# Substitutions in a nanobody against an Enterobacterales regulatory protein

The target, a regulatory protein from Enterobacterales (possibly one domain of it): MKRETQKEHNGSFAPDSKEPVINRIFKLVDRYRSRNEAAKAWGININTLQNYYKRKDLSPVPRKTLLEKIAQCEGVSLEWLQTGEGKNQK

The starting nanobody: QVQLQESGGGLVQAGGSLRLSCAASGNISRFQAMGWYRQAPGKERELVAGIFGFGGTVYADSVKGRFTISRDNAKNTVYLQMNSLKPEDTAVYYCAVTRAAGRLYRGEGDYWGQGTQVTVSS

A model of the two together, with the target as the first chain:
């Protein structure tokens, strides 16, 4: 028997479903053929990116300087990357 | 606003080499990625090589070890050195630039060149 349900409670007190910042980063990584190629594009160490995947269930929040770099490389606003609000600018 | 001109294509025997150039008429330093694509008759256009603003490079598996992408920021030019050419490399080669590095893999360039033909005879 699983300890976790398939979804959050769907009542009037359901939590805000705002997505964590790291999930938006992973969506940007999915544009690439591999995590290594995304890291090359962003000029970051692949181990930095791999560690975020290993700890994704903890919803890690990268430093602002890394978020700024990723936002610049992908042509998205920092606001969208940090919060999910606004539109990515492609 | 930015115009791209490819050159260096031509006819070459298998095993030979060519160097493609992509000269830009405008400032390309603020694009996050530049790439070479190719399209053979009856096939979809594919990414051959890409170079990113921070210097990283990527290659299609079919060209790794044979092709090298590079750029000269002072000349606003991107190069593709193609060695050990095979008949399968025959295609029109296009350069492109994009503001969003991940879009390189989707073939979504902001500006494109007109293409240069590369023909590799057996």
């Amino acid at each position: 028997m699983k300890r976790e349900t398939q979804k959050e409670h769907n009542g009037s007190f359901a939590p805000d479903s705002k997505e964590p910042v790291i999930n938006r980063i992973f969506k940007l990584v999915d544009r690439y053929r591999s995590r290594n190629e995304a890291a090359k594009a962003w000029g970051i160490n692949i181990n930095t990116l791999q560690n975020y995947y290993k700890r994704k269930d903890l919803s890690p929040v990268p430093r602002k300087t890394l978020l700024e770099k990723i936002a610049q490389c992908e042509g998205v606003s920092l606001e969208w990357l940090q919060t999910g609000e606004g539109k990515n600018q492609k | 606003q930015v115009q791209l001109q490819e050159s260096g294509g031509g006819l070459v025997q298998a095993g030979g080499s060519l160097r493609l150039s992509c000269a830009a008429s405008g400032n390309i330093s603020r694009f996050q990625a530049m790439g070479w694509y190719r399209q053979a008759p009856g096939k979809e256009r594919e990414l051959v090589a890409g170079i990113f603003g921070f210097g990283g490079t990527v290659y299609a598996d079919s060209v790794k070890g044979r092709f090298t992408i590079s750029r000269d920021n002072a000349k606003n030019t991107v190069y593709l050195q193609m060695n050990s050419l095979k008949p399968e490399d025959t295609a029109v080669y296009y350069c492109a630039v994009t503001r969003a590095a991940g879009r390189l893999y989707r073939g979504e360039g902001d500006y494109w060149g007109q293409g240069t033909q590369v023909t590799v005879s057996s």

The site combined charged target residues (R31, R33, E37, K40, E74) with less polar ones (Y32, A41, W42, C73). The binder met it mainly through CDR2 and CDR3. Numbering is sequential along each chain and follows no antibody scheme. All structures and outcomes here were computed, and none was measured at the bench.

## Trial 1: F52N

Binder F52, in CDR2, rested against target A41. Relative to the starting design, our first reference, F52N was predicted to reduce binding sharply. No reliable pose emerged, possibly because a small amide could not replace the ring's nonpolar packing.

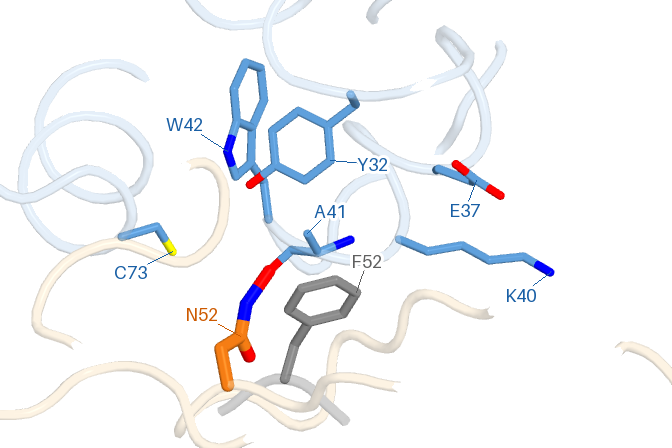
F52N near target Y32, E37, K40, A41, W42 and C73, with the old side chain gray, the new one orange and target residues blue. These views use one predicted model apiece and draw its polar contacts as dashes; the text counts only contacts that most of the models share.

## Trial 2: Y105K

Binder Y105, in CDR3, lay against target Y32, R33 and E37 and hydrogen-bonded to E37. Our model estimated that Y105K greatly diminished binding. The variant could not be placed with confidence. Lysine might have paired with E37, but it probably packed less well and brought positive charge close to R33.

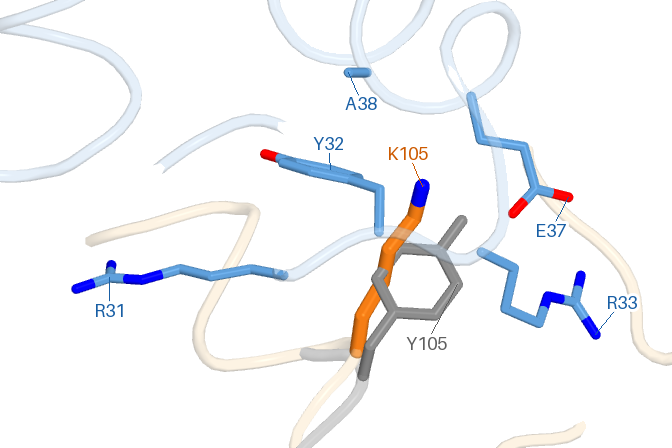
Y105K laid onto the reference pose, beside target R31, Y32, R33 and E37.

## Trial 3: F54N, V58K and R99Q

In CDR2, binder F54 touched target W42, G43, K69 and C73, and V58 touched target E37. R99, in CDR3, only grazed target Q72 through G75. Together, F54N, V58K and R99Q made the predicted interaction much weaker. The pose became uncertain, and the loss could not be assigned to any one substitution.

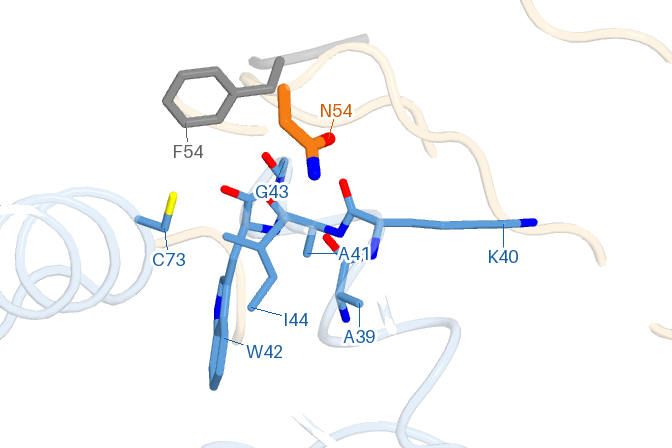
F54N laid onto the reference pose, near target A41, W42, G43 and C73.

## Trial 4: F52L, A100L and R103K

Binder F52 contacted target A41, while in CDR3, A100 contacted target E74 and R103 had no consistent partner. With F52L, A100L and R103K, the modelled binder fell far short of the reference. It had no dependable pose. Losing the F52 ring again may have mattered, but its effect was not isolated here.

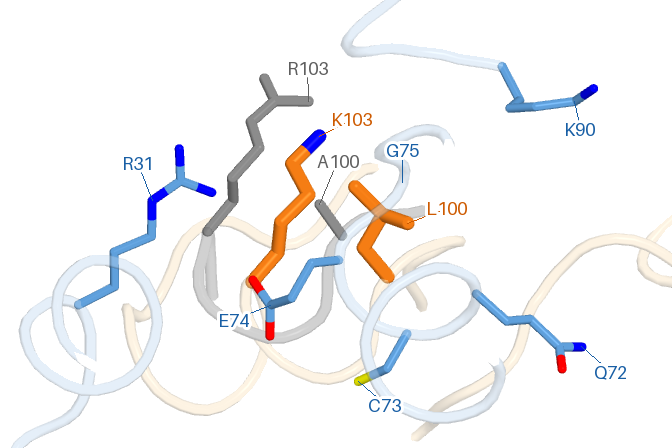
A100L and R103K, with target R31, Q72, C73 and E74.

## Trial 5: V58R

V58R replaced the binder valine that sat against target E37. The computed outcome was a steep decline in binding. No convincing pose remained. Although arginine could in principle pair with E37, target R33 and K40 were also nearby and may have disfavored a long, positive side chain.

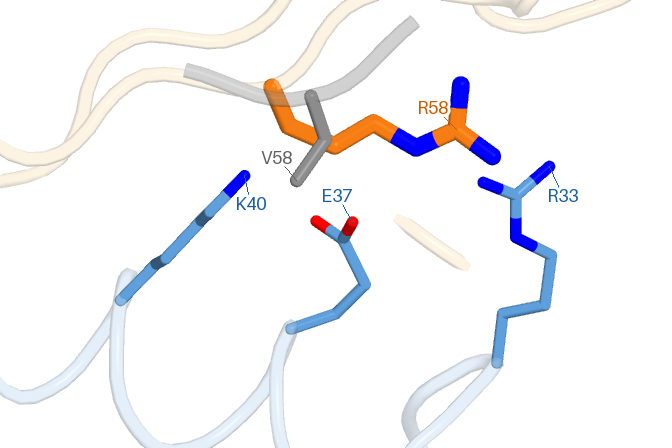
V58R beside target R33, E37 and K40.

## Trial 6: F54L

F54L put a smaller hydrophobic side chain where the binder's ring met target W42, G43, K69 and C73. This improved predicted binding, and the variant became the reference. L54 still touched W42 and K69, while binder F52 gained packing against target Y32 and K40. Less bulk may have let CDR2 settle more closely.

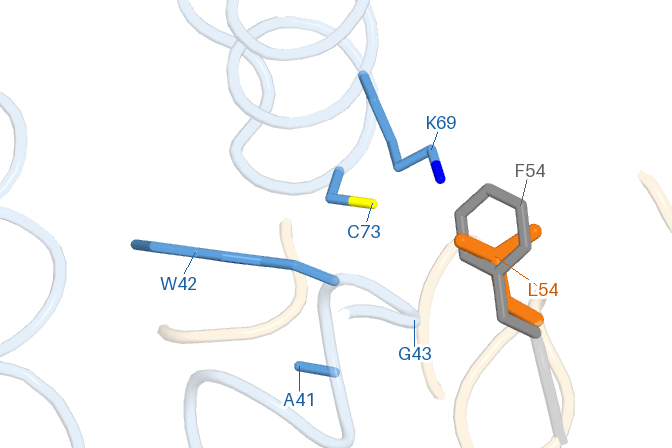
F54L among target A41, W42, G43, K69 and C73.

## Trial 7: R30S

Binder R30, in CDR1, made no lasting contact with the target. The model estimated that R30S left binding about the same, so it was not kept. Serine found no partner either, which suggested that this position lay outside the working interface.

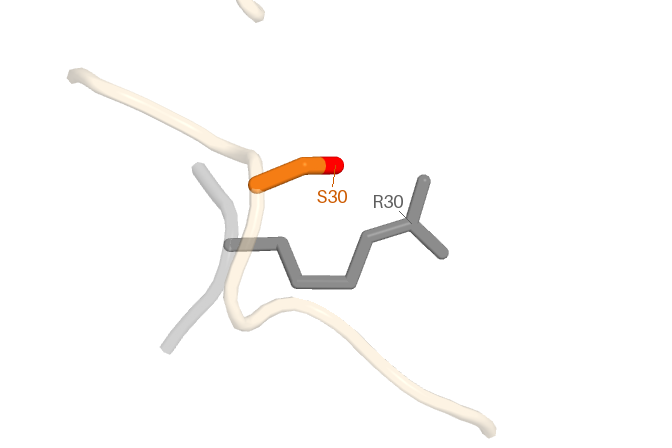
R30S, with no target residue close enough to draw.

## Trial 8: Y105I

Y105I removed the binder tyrosine that contacted target Y32, R33 and E37. The predicted interaction was neither stronger nor weaker, and Y105 stayed. Isoleucine retained Y32 and R33 but lost E37, so that hydrogen bond appeared dispensable. Binder R106 gained packing against target R31, perhaps offsetting contacts lost here and in CDR2.

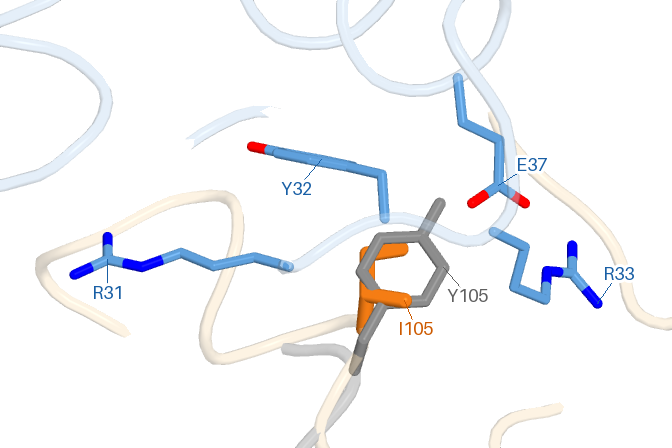
Y105I beside target R31, Y32, R33 and E37.

## Trial 9: L54V

Binder L54 leaned on target W42 and K69. The L54V variant was predicted to perform like the reference and was set aside. Valine touched target A41, W42 and G43, while a backbone hydrogen bond from binder T57 to target K40 disappeared. The patch seemed to accept either aliphatic shape.

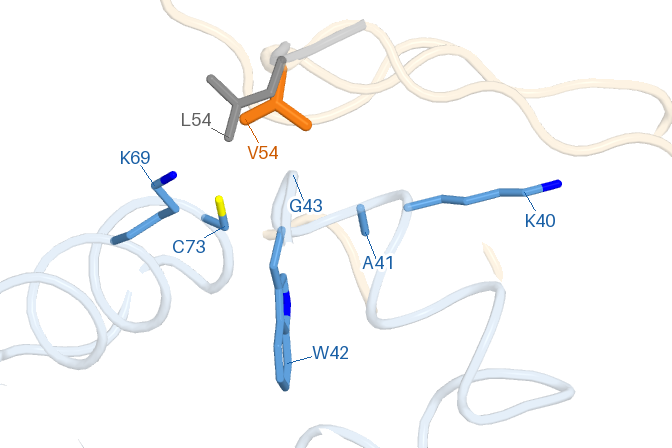
L54V near target A41, W42, G43 and K69.

## Trial 10: G102L

G102L added a side chain to a CDR3 position whose backbone hydrogen-bonded to target Y32 and E74. The predicted outcome was a decline in binding. Leucine kept those bonds and added packing against target R31 and Y32. Among other shifts, however, binder F52 lost target Y32 and K40, and L54 lost target W42, which may have outweighed the gains.

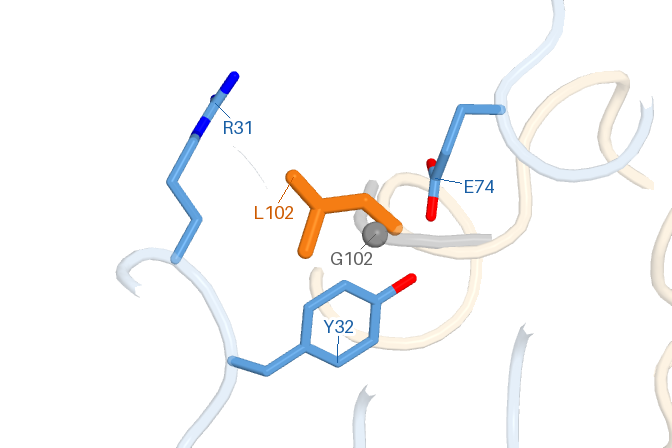
G102L beside target R31, Y32 and E74.

## Trial 11: T57E

Binder T57, in CDR2, hydrogen-bonded to target K40 through its backbone. T57E did essentially nothing to predicted binding and was not retained. Glutamate kept the same bond without forming a salt bridge, so the side chain probably mattered little.

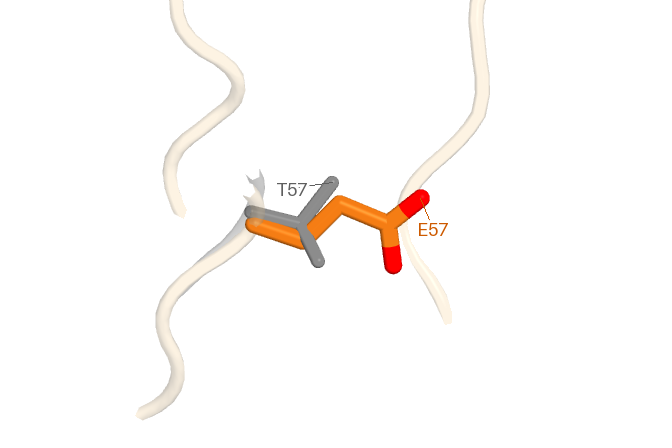
T57E, with no target residue near enough to be shown.

## Trial 12: F52S, V58K and E108Q

Binder F52 touched target Y32, K40 and A41, V58 touched target E37, and E108 in CDR3 had no regular contact. Our model estimated that F52S, V58K and E108Q together severely diminished binding. The placement was unreliable. That echoed the single substitutions at 52 and 58, although the contributions could not be separated.

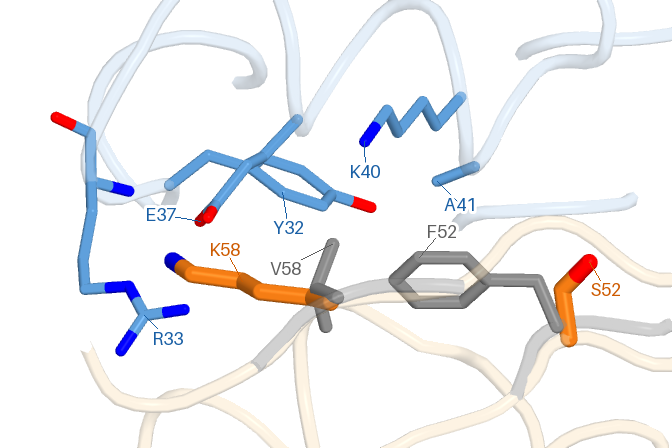
F52S and V58K laid onto the reference pose, with target Y32, R33, E37, K40 and A41.

## Trial 13: G102Y

Binder G102 held target Y32 and E74 by backbone hydrogen bonds alone. G102Y made the predicted interaction stronger and joined F54L in the reference. Tyrosine lay against target R31 and Y32, keeping the bond to Y32 but not to E74, and binder A101 gained packing against target C73. Covering R31 and Y32 may have helped, but leucine had covered them too, so those contacts alone did not explain the gain.

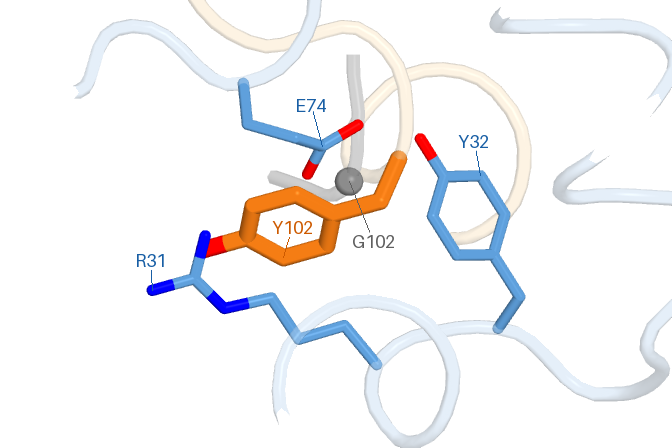
G102Y beside target R31, Y32 and E74.

## Trial 14: Y102A

Y102A cut away the binder ring lying against target R31 and Y32. In the model, the variant performed like the reference, which kept Y102. Alanine still touched both residues and regained the backbone bond to target E74. A methyl group was apparently enough here.

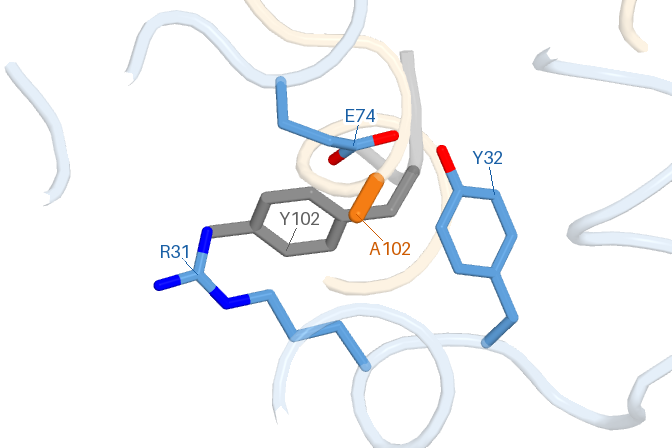
Y102A beside target R31, Y32 and E74.

## Trial 15: M34T, L54S and Y102A

Binder M34, in CDR1, had no stable target contact, L54 now touched target K69 and C73, and Y102 touched target R31 and Y32. With M34T, L54S and Y102A, the computed outcome was an improvement in binding, and all three were carried forward.

S54 hydrogen-bonded to the backbone of target K40 and A41, while A102 kept the packing and recovered the bond to target E74. Since Y102A alone had been neutral, serine's new bonds were a plausible cause, but M34T or a combined effect could not be excluded.

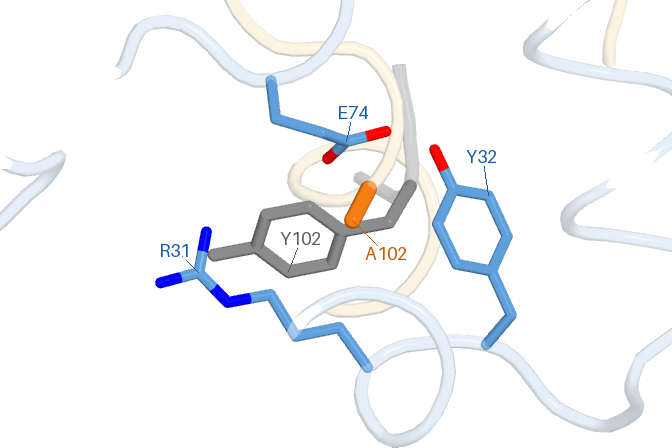
Y102A within the triple substitution, beside target R31, Y32 and E74.

## Trial 16: Y105E

Binder Y105 still contacted target Y32, R33 and E37. Y105E was predicted to reduce binding drastically. The binder adopted a different pose, with E105 forming a salt bridge to target R31. Lost packing and repulsion from E37 may have made the earlier arrangement unfavorable.

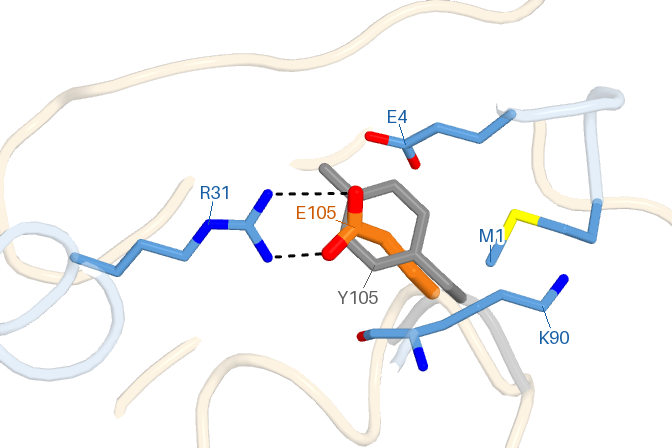
Y105E with the old binder laid onto the new pose, near target M1, E4, R31 and K90.

## Trial 17: S54N

Binder S54 hydrogen-bonded to the backbone of target K40 and A41. Our model estimated that S54N diminished binding, so serine stayed. Asparagine bonded to the same residues, while binder F52 traded target Y32 for K40. The larger amide may have nudged CDR2, though the contacts gave no clear explanation.

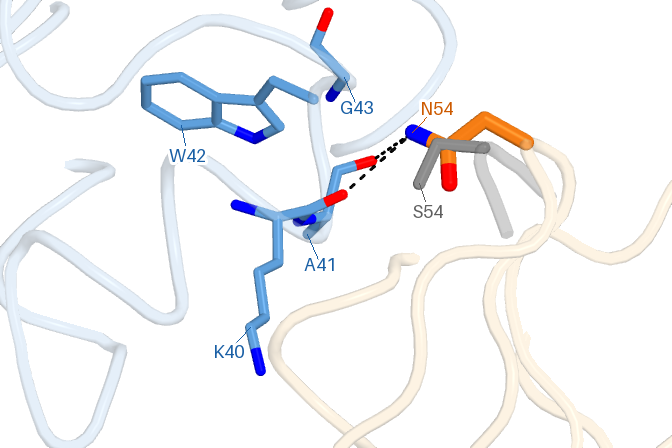
S54N near target K40, A41, W42 and G43.

## The best design and what the target wants

The best design came from trial 15. It carried M34T, F54S and G102A relative to the start and was predicted to bind far better, with a confidently modelled interface.

Its sequence: QVQLQESGGGLVQAGGSLRLSCAASGNISRFQATGWYRQAPGKERELVAGIFGSGGTVYADSVKGRFTISRDNAKNTVYLQMNSLKPEDTAVYYCAVTRAAARLYRGEGDYWGQGTQVTVSS

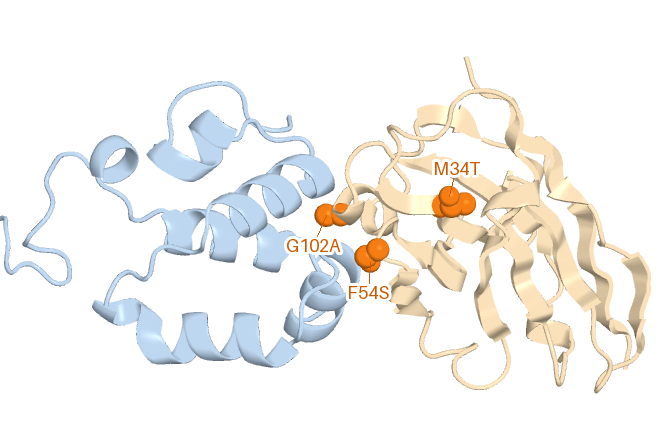
The final complex, with the target pale blue, the binder pale orange and the side chains that differ from the start as orange spheres.

In CDR2, the predictions favored phenylalanine at binder position 52, against target Y32 and A41, and valine at 58, against target E37. Position 54 preferred something smaller than phenylalanine. Leucine and valine served equally, and the best design used serine to reach the target backbone, where asparagine did less well.

In CDR3, they favored alanine or tyrosine at 102, against target R31 and Y32, and an uncharged packing residue, tyrosine or isoleucine, at 105. Backbone hydrogen bonds from binder T57, Y59 and A101 to target K40, R33 and C73, respectively, supported the interface, as did packing by binder Q32 and A100.

The predictions argued against asparagine at 52, arginine at 58, leucine at 102 and either charge at 105. Although the site was rich in charged residues, no added charge improved predicted binding.